# Reshaping an antibody against a PqqD family protein

The surface we are looking at is a patch of beta strands and their connecting loops, where aromatic and aliphatic side chains lie among charged ones. It belongs to a PqqD family protein from Pajaroellobacter abortibovis, and an antibody Fv covers it.

Here is the target: MRRNEVPIKIAQDVHARAFDEELIILDLNGGVYYALDPIGARIWEGITRNIPLEEIIEAISIDYDESKERVKEDTLLLIKELEDQKLVIHTPTALSG

And here is the starting antibody: VH: EVQLVESGGGLVKPGGSLKLSCTASGFTFSDYAMSWVRQTPEKRLEWVAFIKRSGNEAYYPDTVKGRFTISRDNAENTLYLQMSSLKSEDTAIYYCARDSVIGIEYWGLGTTLTVSS VL: DIQMTQSPSSLSASLGGRVTITCKASQDIFAFLAWYQHKPGKGPRLLIHYAKMLHPGIPSRFSGSGSGRDYSFSISNLEPEDVATYYCLQIGNGYSFGAGTKLELK

Computed backbone of the complex, before any changes:
Amino acid sequence: MRRNEVPIKIAQDVHARAFDEELIILDLNGGVYYALDPIGARIWEGITRNIPLEEIIEAISIDYDESKERVKEDTLLLIKELEDQKLVIHTPTALSG
Amino acid sequence: EVQLVESGGGLVKPGGSLKLSCTASGFTFSDYAMSWVRQTPEKRLEWVAFIKRSGNEAYYPDTVKGRFTISRDNAENTLYLQMSSLKSEDTAIYYCARDSVIGIEYWGLGTTLTVSS
Amino acid sequence: DIQMTQSPSSLSASLGGRVTITCKASQDIFAFLAWYQHKPGKGPRLLIHYAKMLHPGIPSRFSGSGSGRDYSFSISNLEPEDVATYYCLQIGNGYSFGAGTKLELK
């Protein structure tokens, strides 16, 4: 079982709006916001639509003519930052049995 | 110091046209999205136009869509609002405003448009 | 379009007192709401953004709260310079202002 395929979703009471070239994320519980550039916004939107992370990475790699390895590295770094801020969470996977 | 100075207001008959200008100083104009907001005689505030920092996209409420055009000249630090097919309900003080991720942050003093026969 | 219902339309209060103004949105705006002070002859002044975050340089006697559709704004220790009209603005989907609240001192 590949743990890097565990689904990721937006945390409760975390919301976003677009402004100019950025996506603004507000965490109602902490009162703190985070701004994402266009690529980060695309990753966020893919997560909200439950698109598997590998598919998000591939689409970005194609659209921006960047290597999948660089896009994956940057995407995983962004996801870690979002998790550290409690803006996204990993959906628990039920153990067999 | 951020400064936004509107000009071009005046008295216009219904169906007429007018172009407002706003000169910006004290900040890098091309780094910011801009808006026009108006205050009606009833003291209501209404957003009327938004333009991205590059000038490549603009947005309007339905009340003015098709009649108003926001534009900008980043080389001249100037924002514009071209208004046509003017109606009496367009009578207002028009504010040029620097928009931002947190809201509409800095506003000019306004220029007055009166649409009357 | 999101409609903002601001209450009350006017207030009269004493120096040193406290007032509260409310705004109710026609749908959830996810705390994407700002509060403005407007005095004649000037452009509006941003006081609070994202419902409760005090804008730099604004005194802490101004405060905001709320979530979902229901938002409140308060001024404590009222001073003469607080005589103004106050507006909420939602920026969650487009821009919609409340109708305003005129504050006067007794």

Every structure and every shift in binding we discuss comes from computation, not measurement. Numbering runs sequentially along each chain, not by an antibody scheme. Each step alters the best design so far, which we call the template. Antibody residues go by heavy-chain or light-chain; their partners belong to the target.

## 1. Heavy-chain I102V

We begin in CDR-H3, where heavy-chain I102 only grazes the target's Y33. Compared with the starting design, the antibody carrying I102V shows a large gain in predicted affinity.

The valine rests against Y33, and light-chain M53 now reaches G31 and V32. Trimming a methyl group probably lets the surfaces settle closer. This becomes the template.

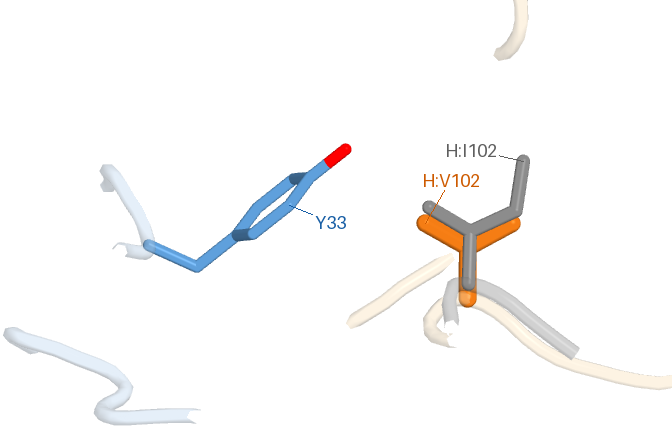
Heavy-chain I102V beside Y33, with the old side chain gray, the new one orange and target residues blue. These views use one predicted model apiece and draw its polar contacts as dashes; a bond that most other predictions lack is treated as absent in the text.

## 2. Heavy-chain F50L and S100R, light-chain I91F

Heavy-chain F50 lies against F19, which S100 merely brushes. Light-chain I91 contacts R17 and makes a backbone hydrogen bond to it. Introducing these replacements sharply decreases predicted affinity.

No reliable bound arrangement emerges. Lost aromatic contact or crowding could be responsible, but we cannot separate them. The template stays.

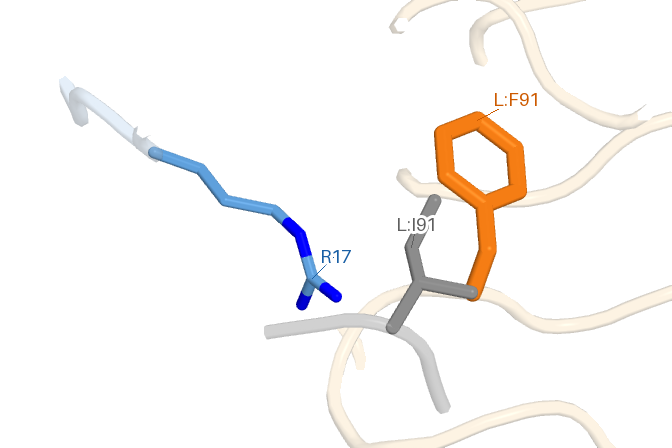
Light-chain I91F with the target's R17.

## 3. Heavy-chain R53K

Heavy-chain R53 meets D20 through packing, a backbone hydrogen bond and a salt bridge. In terms of predicted binding, R53K is neither a gain nor a loss.

Lysine keeps the packing and hydrogen bond without the salt bridge, suggesting that this charge pair adds little. We keep the template.

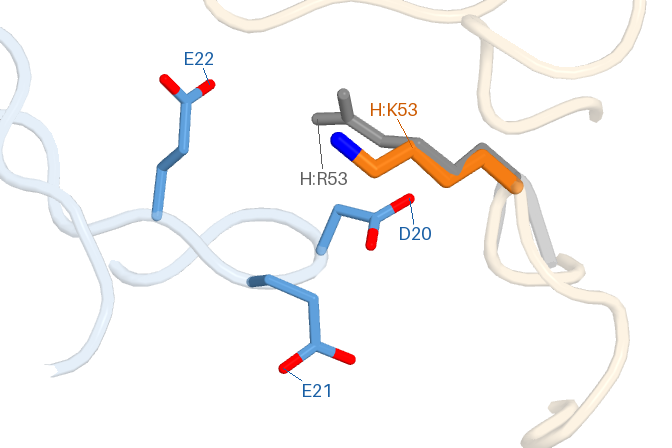
Heavy-chain R53K near D20, E21 and E22.

## 4. Heavy-chain V102P, light-chain F32W

Heavy-chain V102 sits on Y33, while light-chain F32 spans H15, A16, R17 and L26. The short version: much weaker predicted binding, so the template stands.

Proline scarcely reaches Y33, and tryptophan trades H15 for I24. Heavy-chain K52 loses its salt bridge to E21, and heavy-chain V101 its backbone hydrogen bond to R17. A stiffer loop or a bulkier ring may shift the whole fit.

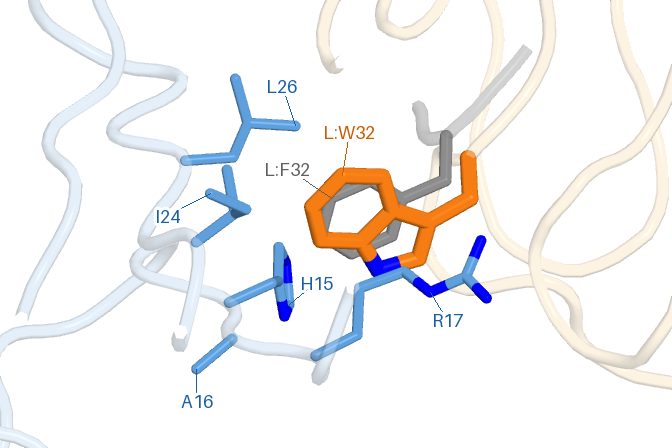
Light-chain F32W among H15, A16, R17, I24 and L26.

## 5. Heavy-chain S100I and V101T, light-chain Y50W

Heavy-chain S100 skims F19, and V101 touches F19, I24 and Y33 while its backbone bonds to R17. Light-chain Y50 covers L26 and Y33. Against the template, this combination shows a large loss of predicted affinity.

The model finds no convincing placement. A hydroxyl facing greasy residues might hurt, as might the added bulk. We move on without these replacements.

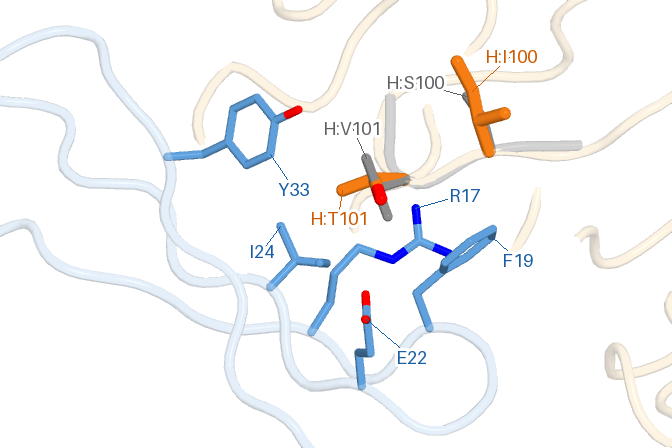
Heavy-chain V101T and S100I near R17, F19, E22, I24 and Y33.

## 6. Light-chain Y95F

Light-chain Y95 makes only glancing contact with R17 and F19. Introducing Y95F decreases predicted affinity, and the template holds.

Phenylalanine has no persistent target contact, and the bridge from heavy-chain K52 to E21 disappears. Only a hydroxyl has gone, so it may help position the surrounding loops.

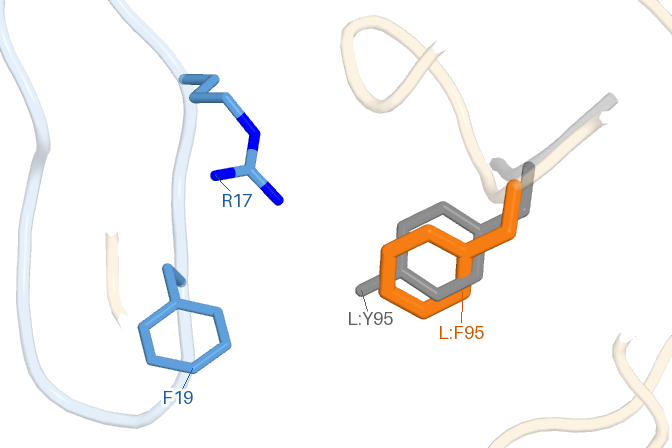
Light-chain Y95F beside R17 and F19.

## 7. Heavy-chain S100D, light-chain F32L and Y95D

Heavy-chain S100 and light-chain Y95 sit at the fringe of F19, and light-chain F32 stretches from H15 to L26. For predicted binding, this set is a long way backward from the template, which stays.

There is no dependable complex to inspect. Removing two aromatic rings together may leave too little surface to seat the light chain.

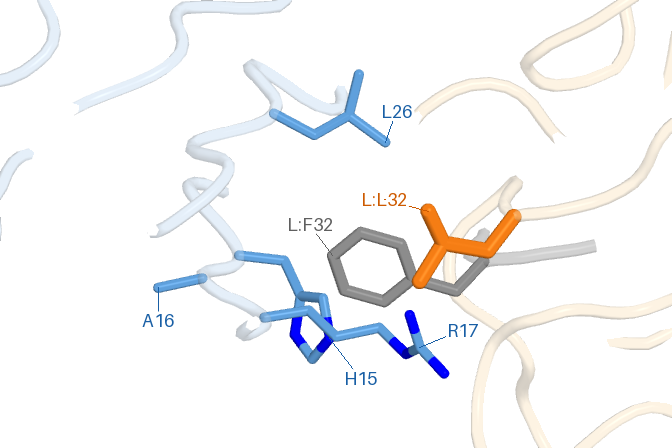
Light-chain F32L with H15, A16, R17 and L26.

## 8. Heavy-chain D99M, light-chain F30L and A31L

Heavy-chain D99 contacts F19, light-chain F30 contacts H15, and light-chain A31 just reaches L26 and L28. In short, binding is predicted to weaken, so we retain the template.

The new side chains lie on F19, H15 and L28, respectively. But heavy-chain A33 leaves F19, and the heavy-chain links from K52 to E21 and V101 to R17 break. Local packing apparently comes at the expense of the wider fit.

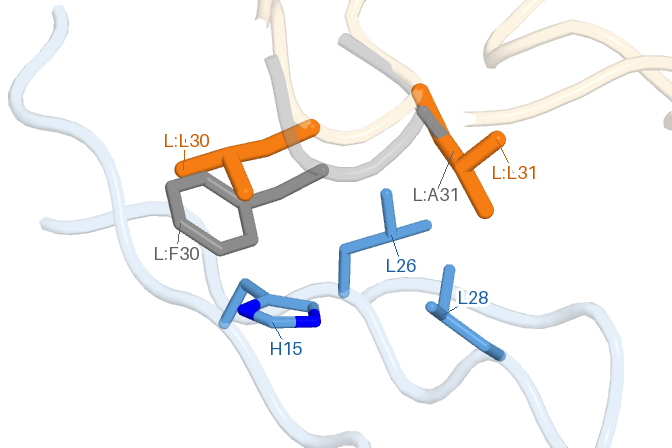
Light-chain F30L and A31L near H15, L26 and L28.

## 9. Heavy-chain V101F, light-chain F30Y and F32W

Heavy-chain V101 lies among F19, I24 and Y33; light-chain F30 and F32 share H15. Compared with the template, this design shows a loss of predicted affinity, and we leave it behind.

F101 and Y30 keep their predecessors' partners, while W32 gives up H15 and A16 and picks up I24. The contacts gained in step 1 vanish, perhaps because larger side chains prop the surfaces apart.

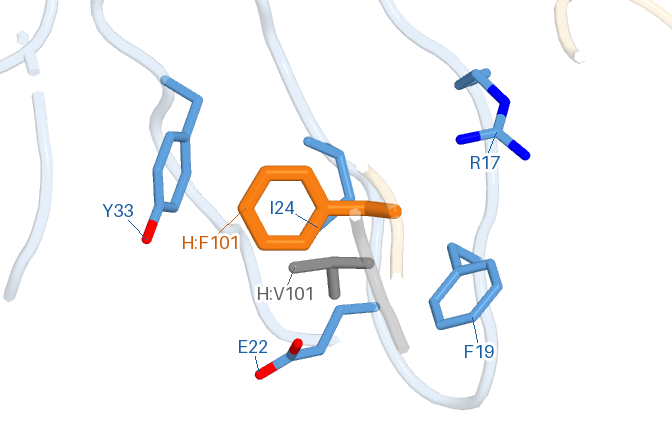
Heavy-chain V101F amid R17, F19, E22, I24 and Y33.

## 10. Heavy-chain R53K, S100D and V101R

Here heavy-chain R53 starts on D20, S100 at the edge of F19, and V101 on F19, I24 and Y33. Introducing the three replacements increases predicted affinity, giving us a new template.

R101 gives up F19 but keeps the backbone bond to R17, runs along I24, Y33 and A35, and forms a salt bridge with E22. Arginine suits such a spot, with a greasy stem and a charged tip. K53 holds D20, and D100 hardly touches R17 and F19. R53K alone was neutral, which points toward the CDR-H3 pair, though neither member is isolated.

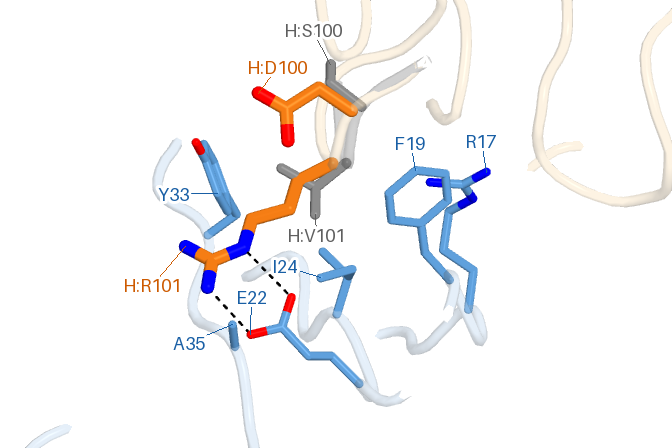
Heavy-chain V101R and S100D with R17, F19, E22, I24, Y33 and A35.

## 11. Heavy-chain F50L and K53T, light-chain Y95W

Heavy-chain F50 rests on F19, heavy-chain K53 holds D20, and light-chain Y95 grazes R17 and F19. In predicted binding, this trio falls far behind the template, which we keep.

No trustworthy complex forms in the model. F50L also appeared in step 2, hinting that its ring matters, but it has company both times.

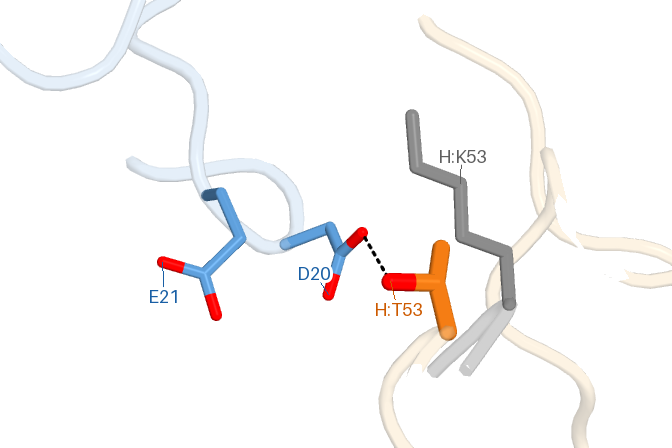
Heavy-chain K53T beside D20 and E21.

## 12. Heavy-chain K52E and D99G, light-chain Y95R

Heavy-chain K52 touches D20 and pairs with E21, heavy-chain D99 contacts F19, and light-chain Y95 borders R17. The short version: predicted binding is far worse, and the template remains.

E52 now faces E21, and R95 approaches R17, so like charges probably repel. G99 nearly loses F19. Heavy-chain A33 moves from F19 to D20 and heavy-chain S54 hydrogen-bonds to E21, apparently without compensating.

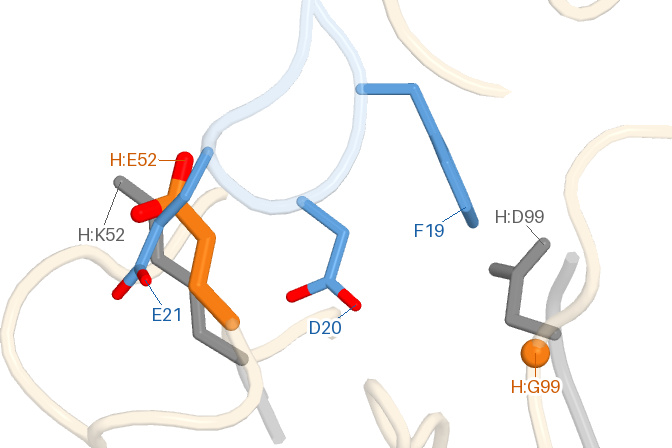
Heavy-chain K52E and D99G near F19, D20 and E21.

## 13. Light-chain I91V

Light-chain I91 holds R17 through packing and a backbone hydrogen bond. Relative to the template, the antibody carrying I91V loses predicted affinity, so isoleucine stays.

Valine preserves both interactions, and light-chain Y50 gains a hydrogen bond to R17, while heavy-chain A33 loses F19. These contacts do not clearly explain the result.

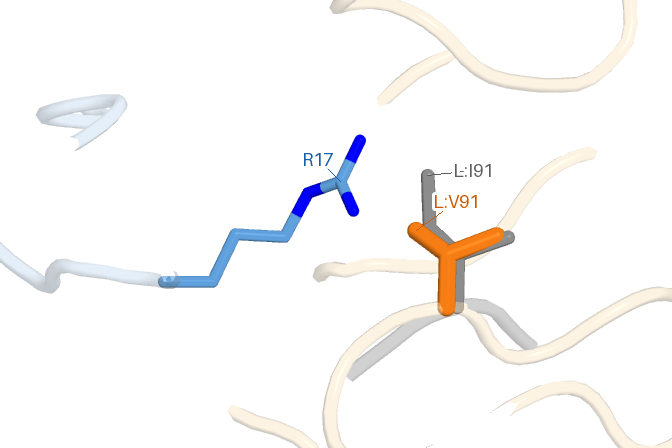
Light-chain I91V against R17.

## 14. Heavy-chain D31S, light-chain K52F

Heavy-chain D31 has no lasting target contact, and light-chain K52 only brushes L28 and G31. Introducing this pair increases predicted affinity, and it becomes the template.

S31 remains out of contact, while F52 settles onto L28 and G31. A flat, nonpolar ring plausibly suits that patch better than a charge, though removing the aspartate may also contribute.

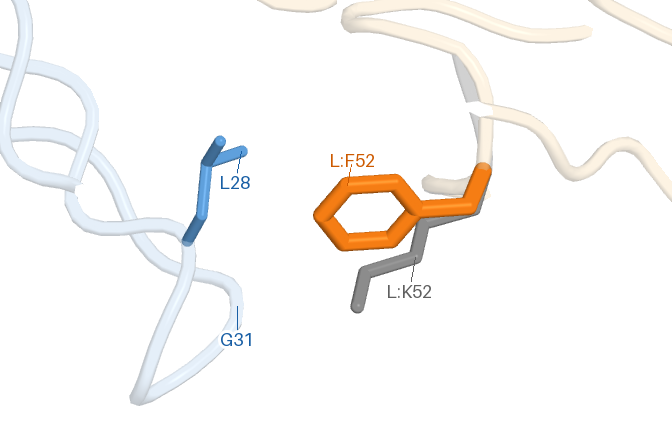
Light-chain K52F with L28 and G31.

## 15. Heavy-chain R101L, light-chain F30T

Heavy-chain R101 engages R17, E22, I24 and Y33, and light-chain F30 leans on H15. For predicted binding, these replacements are a major setback, and the template is unchanged.

The model cannot place the antibody with confidence. Leucine cannot pair with E22, and threonine offers H15 little surface; either could matter.

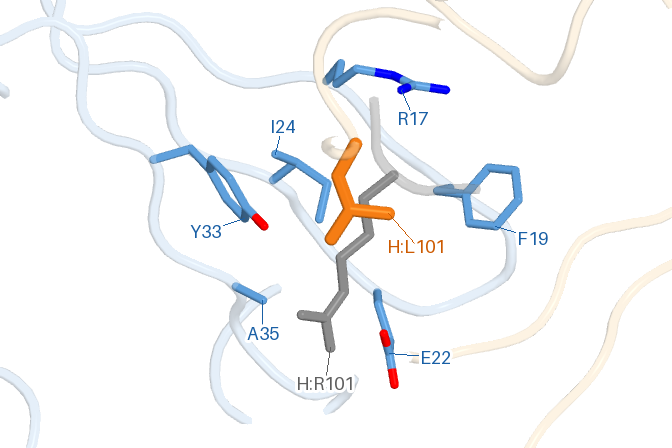
Heavy-chain R101L among R17, F19, E22, I24, Y33 and A35.

## 16. Heavy-chain D100Y, light-chain F32L and H49M

Heavy-chain D100 skims R17 and F19, light-chain F32 covers H15, A16, R17 and L26, and the light-chain framework residue H49 grazes Y33. Put briefly, weaker binding is predicted, so the template stays.

L32 keeps only R17, Y100 hardly meets F19, and M49 makes no stable contact. A new hydrogen bond from light-chain Y95 to R17 seems not to repay the lost coverage.

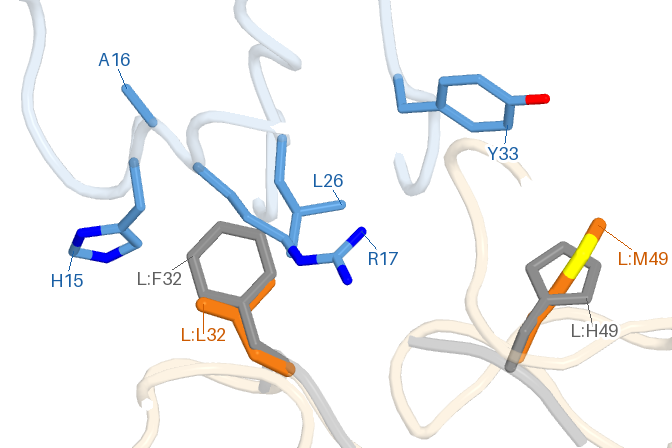
Light-chain F32L and H49M near H15, A16, R17, L26 and Y33.

## What this target wants

The best design comes from step 14. It carries heavy-chain D31S, R53K, S100D, V101R and I102V with light-chain K52F, and is predicted to bind far better than the start, through a confidently modelled interface.

Its sequence is: VH: EVQLVESGGGLVKPGGSLKLSCTASGFTFSSYAMSWVRQTPEKRLEWVAFIKKSGNEAYYPDTVKGRFTISRDNAENTLYLQMSSLKSEDTAIYYCARDDRVGIEYWGLGTTLTVSS VL: DIQMTQSPSSLSASLGGRVTITCKASQDIFAFLAWYQHKPGKGPRLLIHYAFMLHPGIPSRFSGSGSGRDYSFSISNLEPEDVATYYCLQIGNGYSFGAGTKLELK

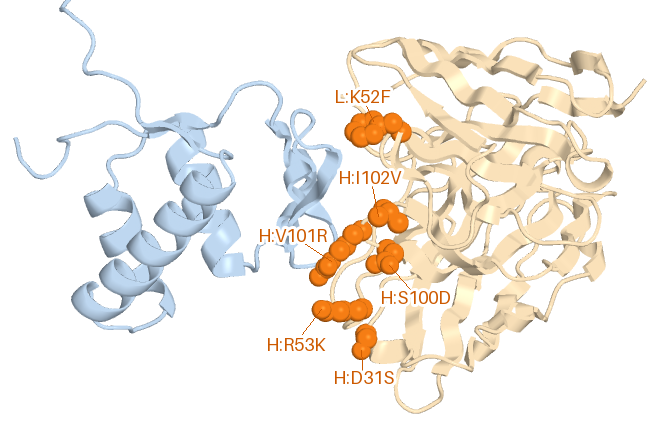
The whole final complex, target pale blue and antibody pale orange, with side chains that differ from the start as orange spheres.

On the heavy chain, the predictions favor a compact valine at 102 against Y33, and an arginine at 101 that crosses I24 and Y33 to reach E22. They favor keeping A33, F50 and D99 around F19, with positive residues at 52 and 53 facing the acidic D20 and E21.

On the light chain, they favor phenylalanines at 30 and 32 over H15 and its neighbors, isoleucine at 91 against R17, and tyrosine at 95. Y50, F52 and M53 supply aromatic and nonpolar cover from L26 to Y33.

They argue against like charges near E21 or R17, proline at heavy-chain 102, and either enlarging or shrinking light-chain F32. Much of this rests on combined replacements, so the firmest predicted preferences are those tested alone: heavy-chain V102, and light-chain I91 and Y95.